Substitutions in a minibinder directed at peptidase inhibitor I78

The site on peptidase inhibitor I78 from Sphingomonadales posed a problem of mixed chemistry: prolines, aromatic rings and a methionine lay among charged and polar groups, spread over a helix, strands and loops. Covering such a surface means displacing water from groups with very different needs. All structures were computed, and each outcome came from comparing how favorably modelled interfaces were rated, with nothing measured.

Target sequence: MIHTGKLIAILPAAALAACATTSANEPGTPDAGNAETAMCDPAAAQSYVGQKATPQVGEQILDATGARQLRWGPPRTAFTMDFRQDRVNVMYDDAMTITQVTCG

Starting binder, 88 residues: SYVERARRAYREFVRRNGDRVSPELLEEFEREMEKALSSPEGEAIGKMLLNLLENLLEASEEMSDEEVEERLEAIRKLLEYDYKEANQ

Predicted structure:
């Protein structure tokens, strides 16, 4: 059994099979669900465009959008478009200024 | 802690991708990362850094070496800029 070093390069299948982390909306948990119908409301965070990309602002965006996950987007990068309805994407430029907030 | 998790994520990035970027960037990134993580804002910076590094790790196999280096450089600028410019 040779070739272990080359063939095992496949095993870093990014172990982020997080598709099961999304809770289905349950009618029996009204106080836990925050009663919001949107899983990520990007309109609620548009006022943060123009602010500094800091961890504190990121927490405020999570709270405002209702998203459960945040993904920072550095400038001039292409995202993998794995669509997640409970994630807010916060993009910033070279001046560390938030330029765009989207859900997905 | 986010400081330790960010350190671990960077070490993993270097182990998997270190030959894809210049050694000078790797050394400079590590120096700036440790300085930022040791600051009073280190836990908050560590949380943001962890997010950025994990995202880079996830995407790195689909990126060219030039794209990997550019993104690491963009993250390095955040480390330099954020903790020095944010005390207002």
């Amino acid at each position: 059994m040779i070739h272990t070093g080359k063939l095992i390069a496949i095993l870093p299948a990014a172990a982020l099979a997080a598709c099961a982390t999304t809770s289905a909306n349950e009618p029996g948990t009204p106080d836990a669900g925050n009663a919001e119908t949107a899983m990520c409301d990007p309109a609620a965070a548009q006022s943060y465009v123009g602010q500094k990309a800091t961890p504190q602002v990121g927490e405020q965006i999570l709270d405002a959008t209702g998203a459960r996950q945040l993904r920072w987007g550095p400038p001039r990068t292409a995202f993998t478009m794995d669509f997640r309805q409970d994630r807010v994407n916060v993009m910033y430029d070279d001046a560390m200024t938030i330029t765009q907030v989207t859900c997905g | 802690s986010y400081v330790e998790r960010a350190r671990r994520a960077y070490r993993e990035f270097v182990r998997r991708n270190g030959d894809r970027v210049s050694p000078e960037l790797l050394e400079e990134f590590e120096r700036e990362m440790e300085k930022a993580l040791s600051s009073p804002e280190g836990e908050a910076i560590g949380k943001m850094l962890l997010n950025l590094l994990e995202n880079l790790l996830e995407a790195s196999e689909e990126m060219s070496d030039e794209e990997v280096e550019e993104r690491l450089e963009a993250i390095r600028k955040l480390l330099e800029y954020d903790y020095k410019e944010a005390n207002q």

The binder met the target through its third and fourth helices. Each mutant was made from, and compared with, the current lead, initially the starting design.

Arginine 16 to methionine, together with leucine 78 to phenylalanine, was predicted to bind better, and this mutant became the current lead. Position 16, in helix 1, had no consistent target contact in either form. In helix 4, Leu78 had rested against target Tyr92 and Met96, whereas Phe78 kept only Met96. The contacts did not explain the gain, and neither substitution could be credited alone.

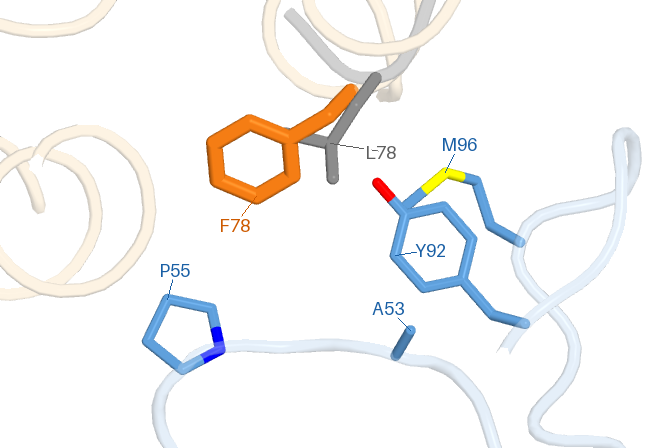
Leucine 78 (old side chain, gray) to phenylalanine (new, orange), with target Ala53, Pro55, Tyr92 and Met96 in blue. Each close-up shows one of several predicted models, with close polar atoms joined by dashes; only those that persist from model to model count as bonds in the text.

With methionine 48 to phenylalanine and alanine 74 to proline, the design was predicted to bind far worse. Met48 in helix 3 had nestled among target Ala53, Thr54, Pro55, Trp72 and Tyr92, while Ala74 grazed target Pro74, Pro75 and Tyr92. The mutant could not be placed reliably. A rigid ring may have fitted poorly, or proline may have distorted helix 4.

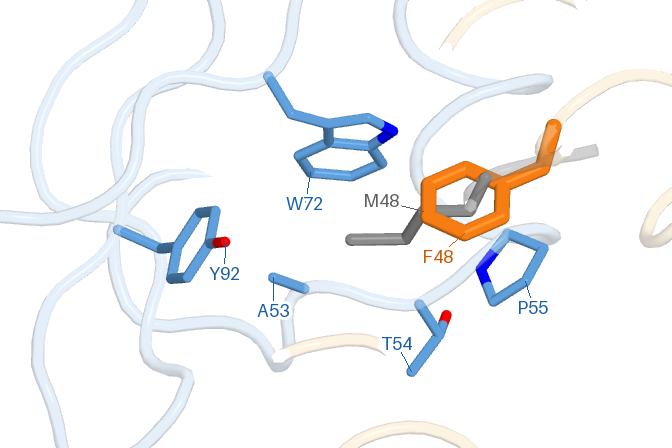
Methionine 48 to phenylalanine, with target Ala53, Thr54, Pro55, Trp72 and Tyr92.

A mutant pairing glutamate 70 to glutamine with phenylalanine 78 to aspartate was predicted to bind much worse. No dependable complex emerged. The substitutions removed the charge behind a salt bridge to target Arg76 and put a carboxylate where a ring had met target Met96, and either could have been costly.

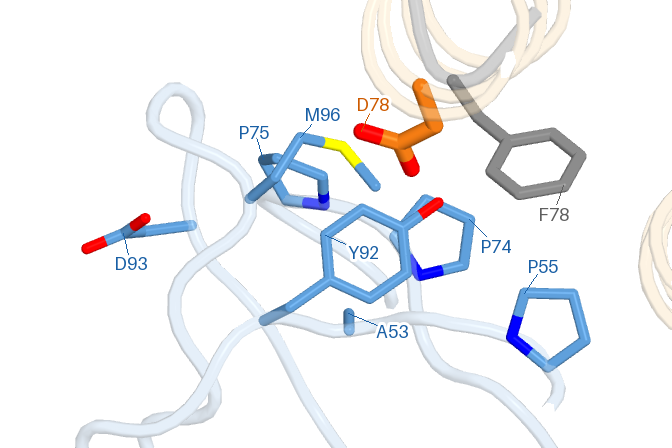
Phenylalanine 78 to aspartate, superimposed on the lead's pose near target Tyr92, Asp93 and Met96.

Phenylalanine 78 to asparagine, made alone, was also predicted to bind far worse. With the ring against target Met96 gone, the binder's placement became uncertain. Even a neutral polar group thus seemed unsuitable beside this hydrophobic patch.

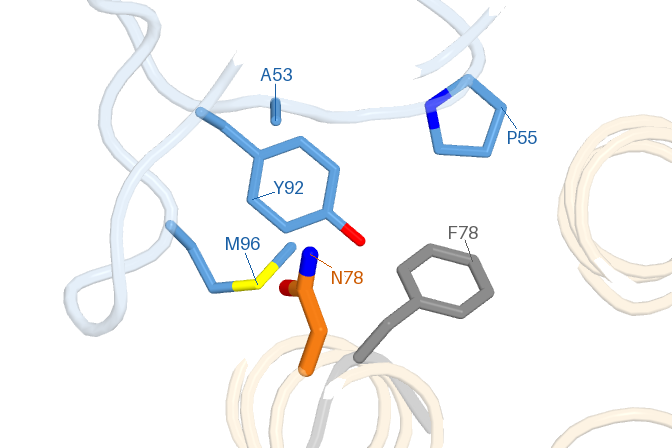
Phenylalanine 78 to asparagine, superimposed on the lead's pose near target Ala53, Pro55, Tyr92 and Met96.

Changing leucine 52 to tyrosine gave a mutant predicted to bind far worse. From helix 3, Leu52 had covered target Trp72 and Pro74, and the mutant had no convincing bound arrangement. The larger, hydroxyl-bearing ring probably could not be accommodated there.

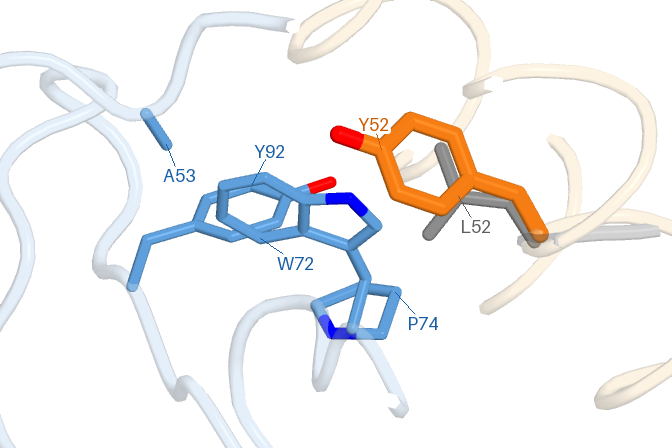
Leucine 52 to tyrosine, overlaid on the lead's pose with target Trp72, Pro74 and Tyr92.

The alanine 74 to isoleucine mutant was predicted to bind worse. Alanine had only skimmed target Pro74, Pro75 and Tyr92, whereas isoleucine pressed against Pro75. Closer contact brought no benefit, perhaps because the branched side chain hindered the seating of helix 4.

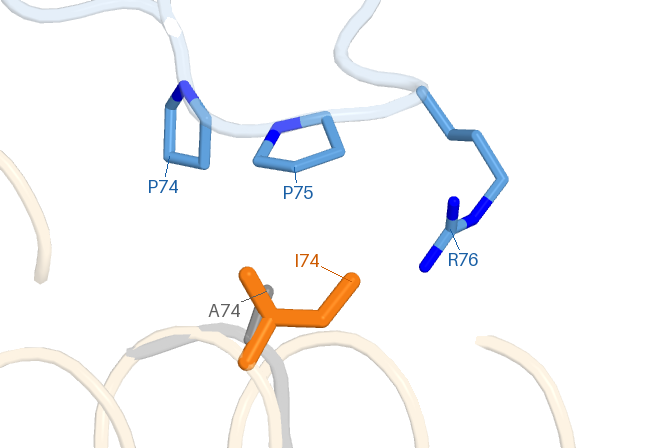
Alanine 74 to isoleucine, with target Pro74, Pro75 and Arg76.

At the next position, isoleucine 75 to methionine was likewise predicted to bind worse. Both side chains made only glancing contact with target Pro74, so the interface offered no clear explanation.

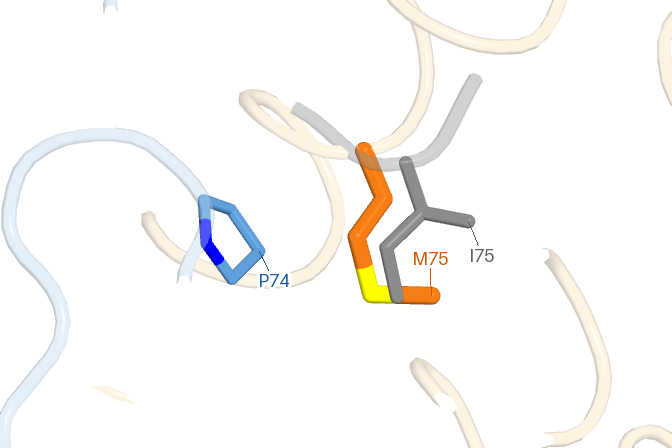
Isoleucine 75 to methionine, with target Pro74.

Combining arginine 71 to leucine with tyrosine 81 to tryptophan produced a design predicted to bind worse. Both helix 4 positions kept their partners: target Pro74 and Thr77 for position 71, and target Lys52 and Met96 for position 81. These contacts revealed neither the cause nor the substitution responsible.

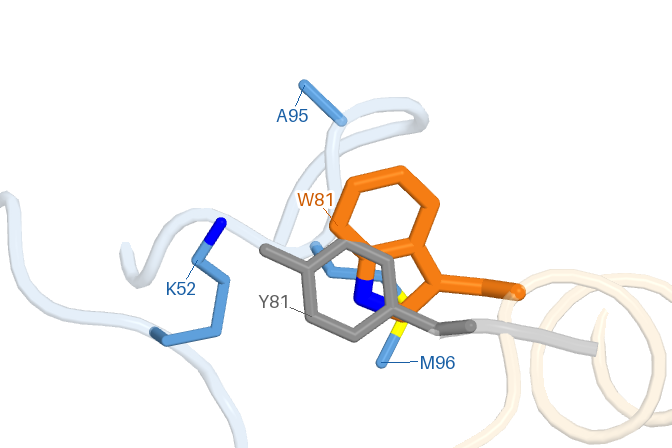
Tyrosine 81 to tryptophan, with target Lys52, Ala95 and Met96.

Methionine 48 to glutamate, accompanied by leucine 52 to isoleucine, was predicted to bind far worse. Both original side chains had lain against target Trp72, and the mutant found no reliable position. Burying a charge at position 48 was a plausible cause, although altered branching at position 52 may have contributed.

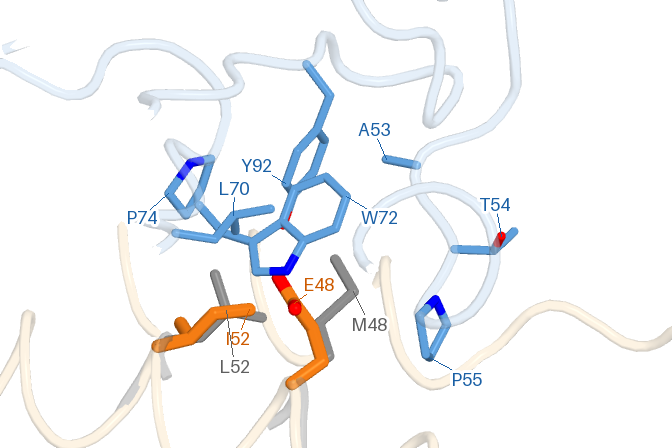
Methionine 48 to glutamate and leucine 52 to isoleucine, overlaid on the lead's pose with target Pro55, Trp72, Pro74 and Tyr92.

The aspartate 82 to asparagine mutant was predicted to bind better and became the current lead. Asp82 in helix 4 had lacked a consistent partner, but Asn82 lightly touched target Ala53, Thr54 and Pro55. Binder Glu41 also gained a hydrogen bond to target Gln56. A neutral amide sheds water more readily than a carboxylate, which may have eased the approach to this stretch.

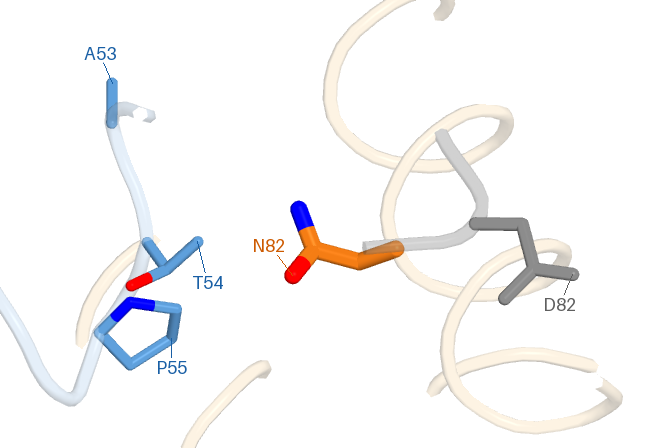
Aspartate 82 to asparagine, with the earlier binder overlaid on the new pose beside target Ala53, Thr54 and Pro55.

After substitution of asparagine 55 to aspartate, the binder was predicted to bind far worse. Asn55 in helix 3 had leaned on target Arg71, which aspartate scarcely reached despite its complementary charge. A new hydrogen bond from binder Asn82 to the backbone of target Ala53 did not compensate.

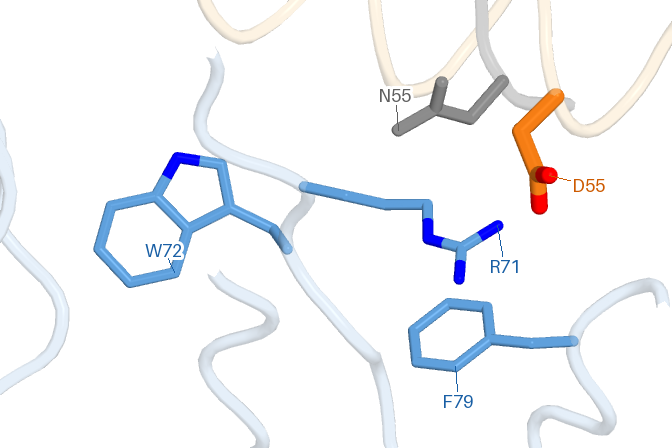
Asparagine 55 to aspartate, with target Arg71, Trp72 and Phe79.

Asparagine 55 to methionine plus glutamate 70 to methionine was predicted to bind much worse. Met55 retained contact with target Arg71 and added target Phe79, but Met70 merely brushed target Arg76, its former salt-bridge partner. Loss of that ion pair may have mattered, though its effect was not isolated.

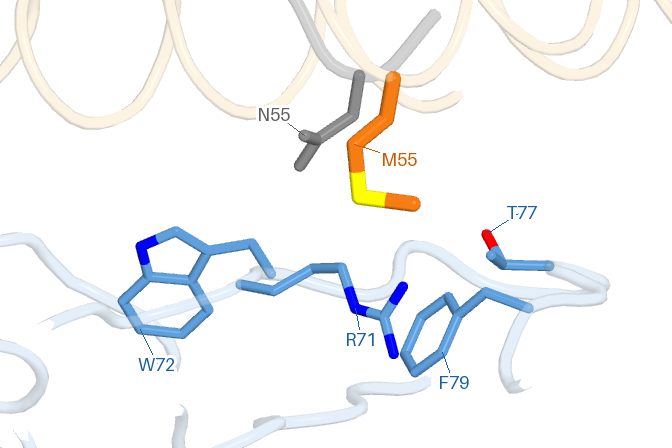
Asparagine 55 to methionine, with target Arg71, Trp72, Thr77 and Phe79.

A mutant carrying methionine 48 to glycine and asparagine 82 to glutamate was predicted to bind far worse. Its bound geometry was uncertain. Glycine removed the side chain spanning target Ala53, Thr54, Pro55 and Trp72 and may have loosened helix 3, while glutamate returned a possibly unfavorable charge to position 82.

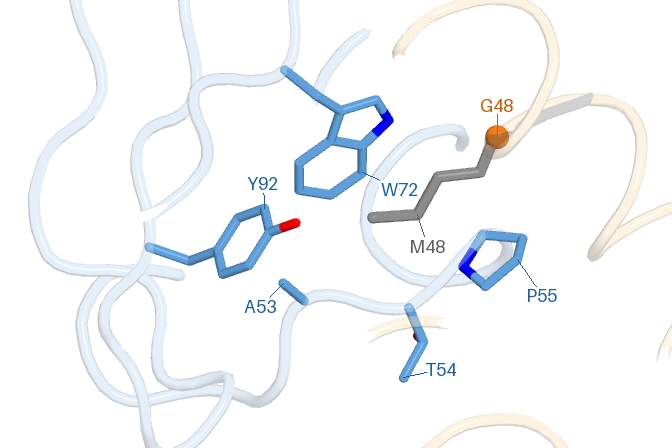
Methionine 48 to glycine, superimposed on the lead's pose with target Ala53, Thr54, Pro55 and Trp72.

Changing asparagine 51 to methionine left a design predicted to bind far worse. Asn51 in helix 3 had hydrogen-bonded to the backbone of target Leu70 and Trp72 while lying against Trp72. Methionine held no lasting contact, although binder Asn82 gained a bond to the target Ala53 backbone. The target strand apparently needed a polar partner.

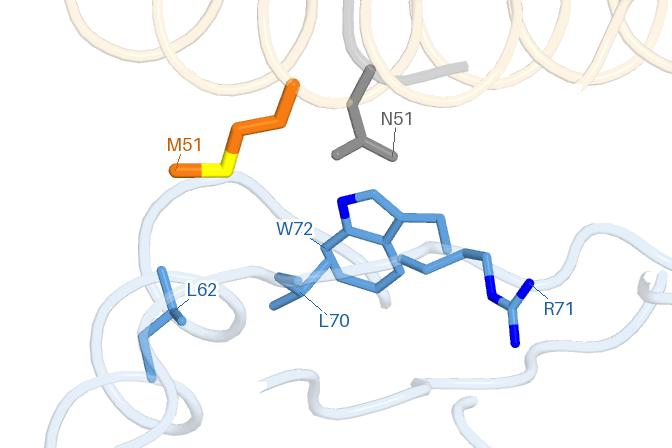
Asparagine 51 to methionine, with target Leu62, Leu70, Arg71 and Trp72.

With tyrosine 81 to lysine, the binder was predicted to bind much worse. Lysine kept contact with target Met96 but lost target Lys52, possibly through charge repulsion. Elsewhere, binder Met48 reached target Tyr92, binder Arg71 hydrogen-bonded to the target Ala78 backbone, and binder Glu85 formed a salt bridge with target Lys52, while binder Glu41 released target Gln56. The added contacts evidently did not make up for the tyrosine.

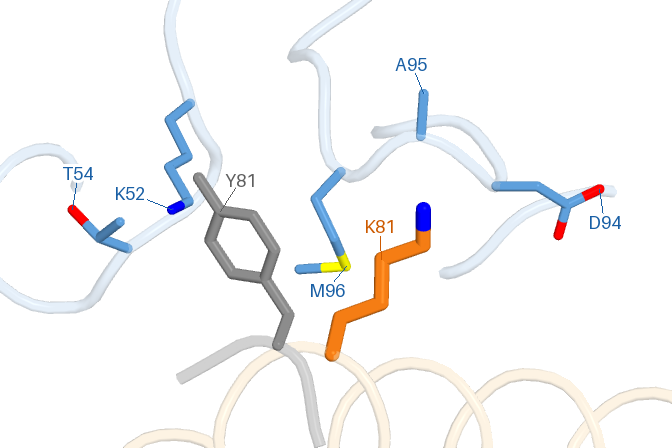
Tyrosine 81 to lysine, with target Lys52, Thr54, Asp94, Ala95 and Met96.

The asparagine 51 to serine mutant was predicted to bind far worse. Serine lost the backbone hydrogen bonds and only grazed target Leu70, Arg71 and Trp72. Taken with the methionine result, this suggested that the strand required the amide's reach and geometry as well as its polarity.

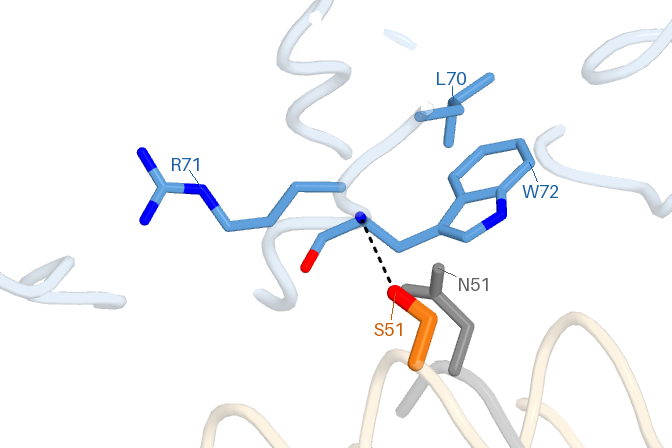
Asparagine 51 to serine, with target Leu70, Arg71 and Trp72.

Leucine 52 to glutamine yielded a mutant predicted to bind much worse. Glutamine stayed against target Trp72 and hydrogen-bonded to target Tyr92, but gave up target Pro74. As with tyrosine, a polar end seemed a poor exchange for leucine's compact hydrocarbon surface.

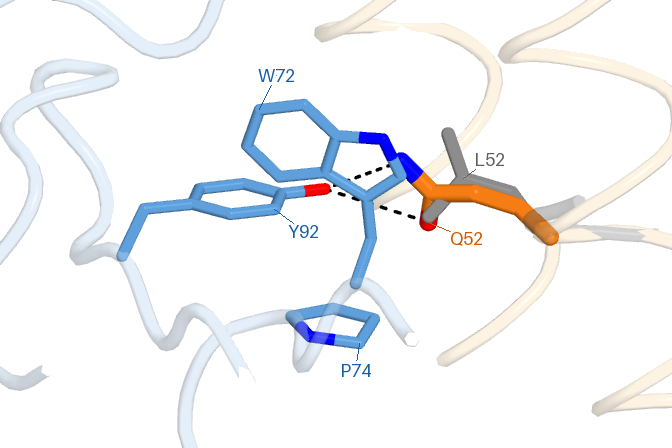
Leucine 52 to glutamine, with target Trp72, Pro74 and Tyr92.

Changing phenylalanine 78 to valine gave a design predicted to bind better, which became the current lead. Valine contacted target Tyr92 as well as Met96. Binder Asn82 settled against target Thr54 and hydrogen-bonded to the target Ala53 backbone, while binder Glu41 lost its bond to target Gln56. A smaller side chain that remained nonpolar may have let helix 4 fit more closely.

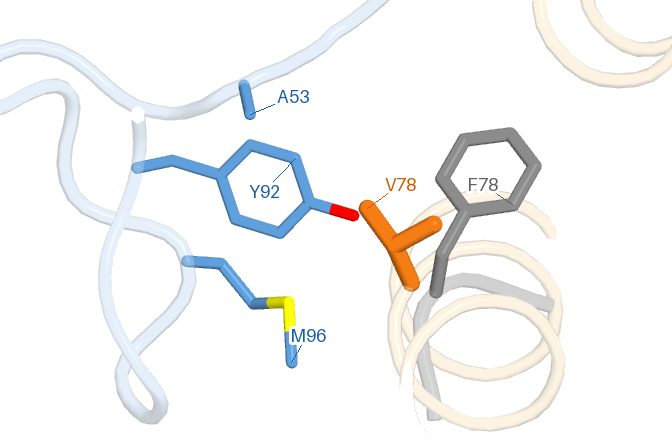
Phenylalanine 78 to valine, with target Ala53, Tyr92 and Met96.

The lysine 47 to tyrosine mutant was predicted to bind far worse. Lys47 in helix 3 had formed a salt bridge with target Glu59, whereas tyrosine made only marginal contact with target Leu62. Binder Glu58 newly met target Thr80, but the lost charge pair probably counted for more.

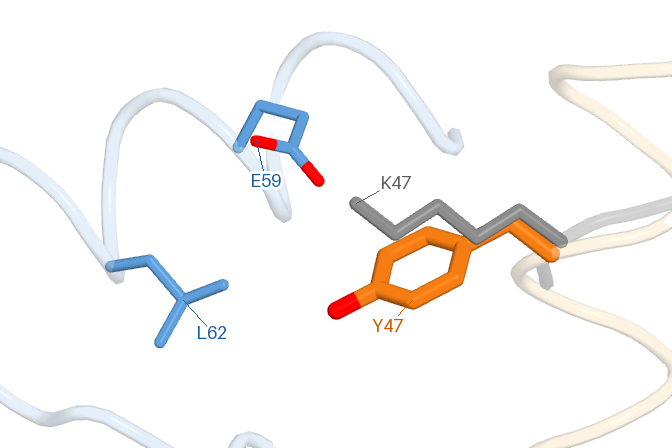
Lysine 47 to tyrosine, with target Glu59 and Leu62.

The best design overall carried arginine 16 to methionine, leucine 78 to valine and aspartate 82 to asparagine. It was predicted to bind far better than the starting design, and its interface was modelled with confidence.

Final sequence: SYVERARRAYREFVRMNGDRVSPELLEEFEREMEKALSSPEGEAIGKMLLNLLENLLEASEEMSDEEVEERLEAIRKVLEYNYKEANQ

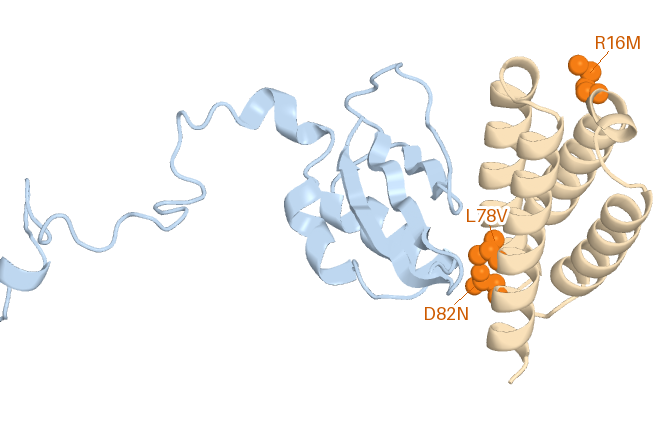
The final complex, with the target pale blue, the binder pale orange and side chains differing from the start as orange spheres.

On binder helix 3, the predictions favored a hydrophobic pair with closely matched polar neighbors. Met48 and Leu52 covered target Trp72 and the nearby prolines, Asn51 offered an amide to the strand backbone, Lys47 paired with target Glu59, and neutral Asn55 lay against target Arg71. On helix 4, they favored small, nonpolar Val78 against target Tyr92 and Met96, Tyr81 against target Lys52 and Met96, and neutral Asn82 at the target Ala53 backbone. Binder Ala74 and Ile75 were best retained, as were Glu70 opposite target Arg76 and binder Arg71 beside target Pro74 and Thr77. The evidence for binder positions 16, 48, 70 and 71 came only from paired substitutions.

The predictions disfavored polar side chains at binder positions 52 and 78, extra bulk at 74, aspartate at 55, lysine at 81, and loss of either the Asn51 amide or the Lys47 charge. New contacts generally failed to repay the loss of these established ones.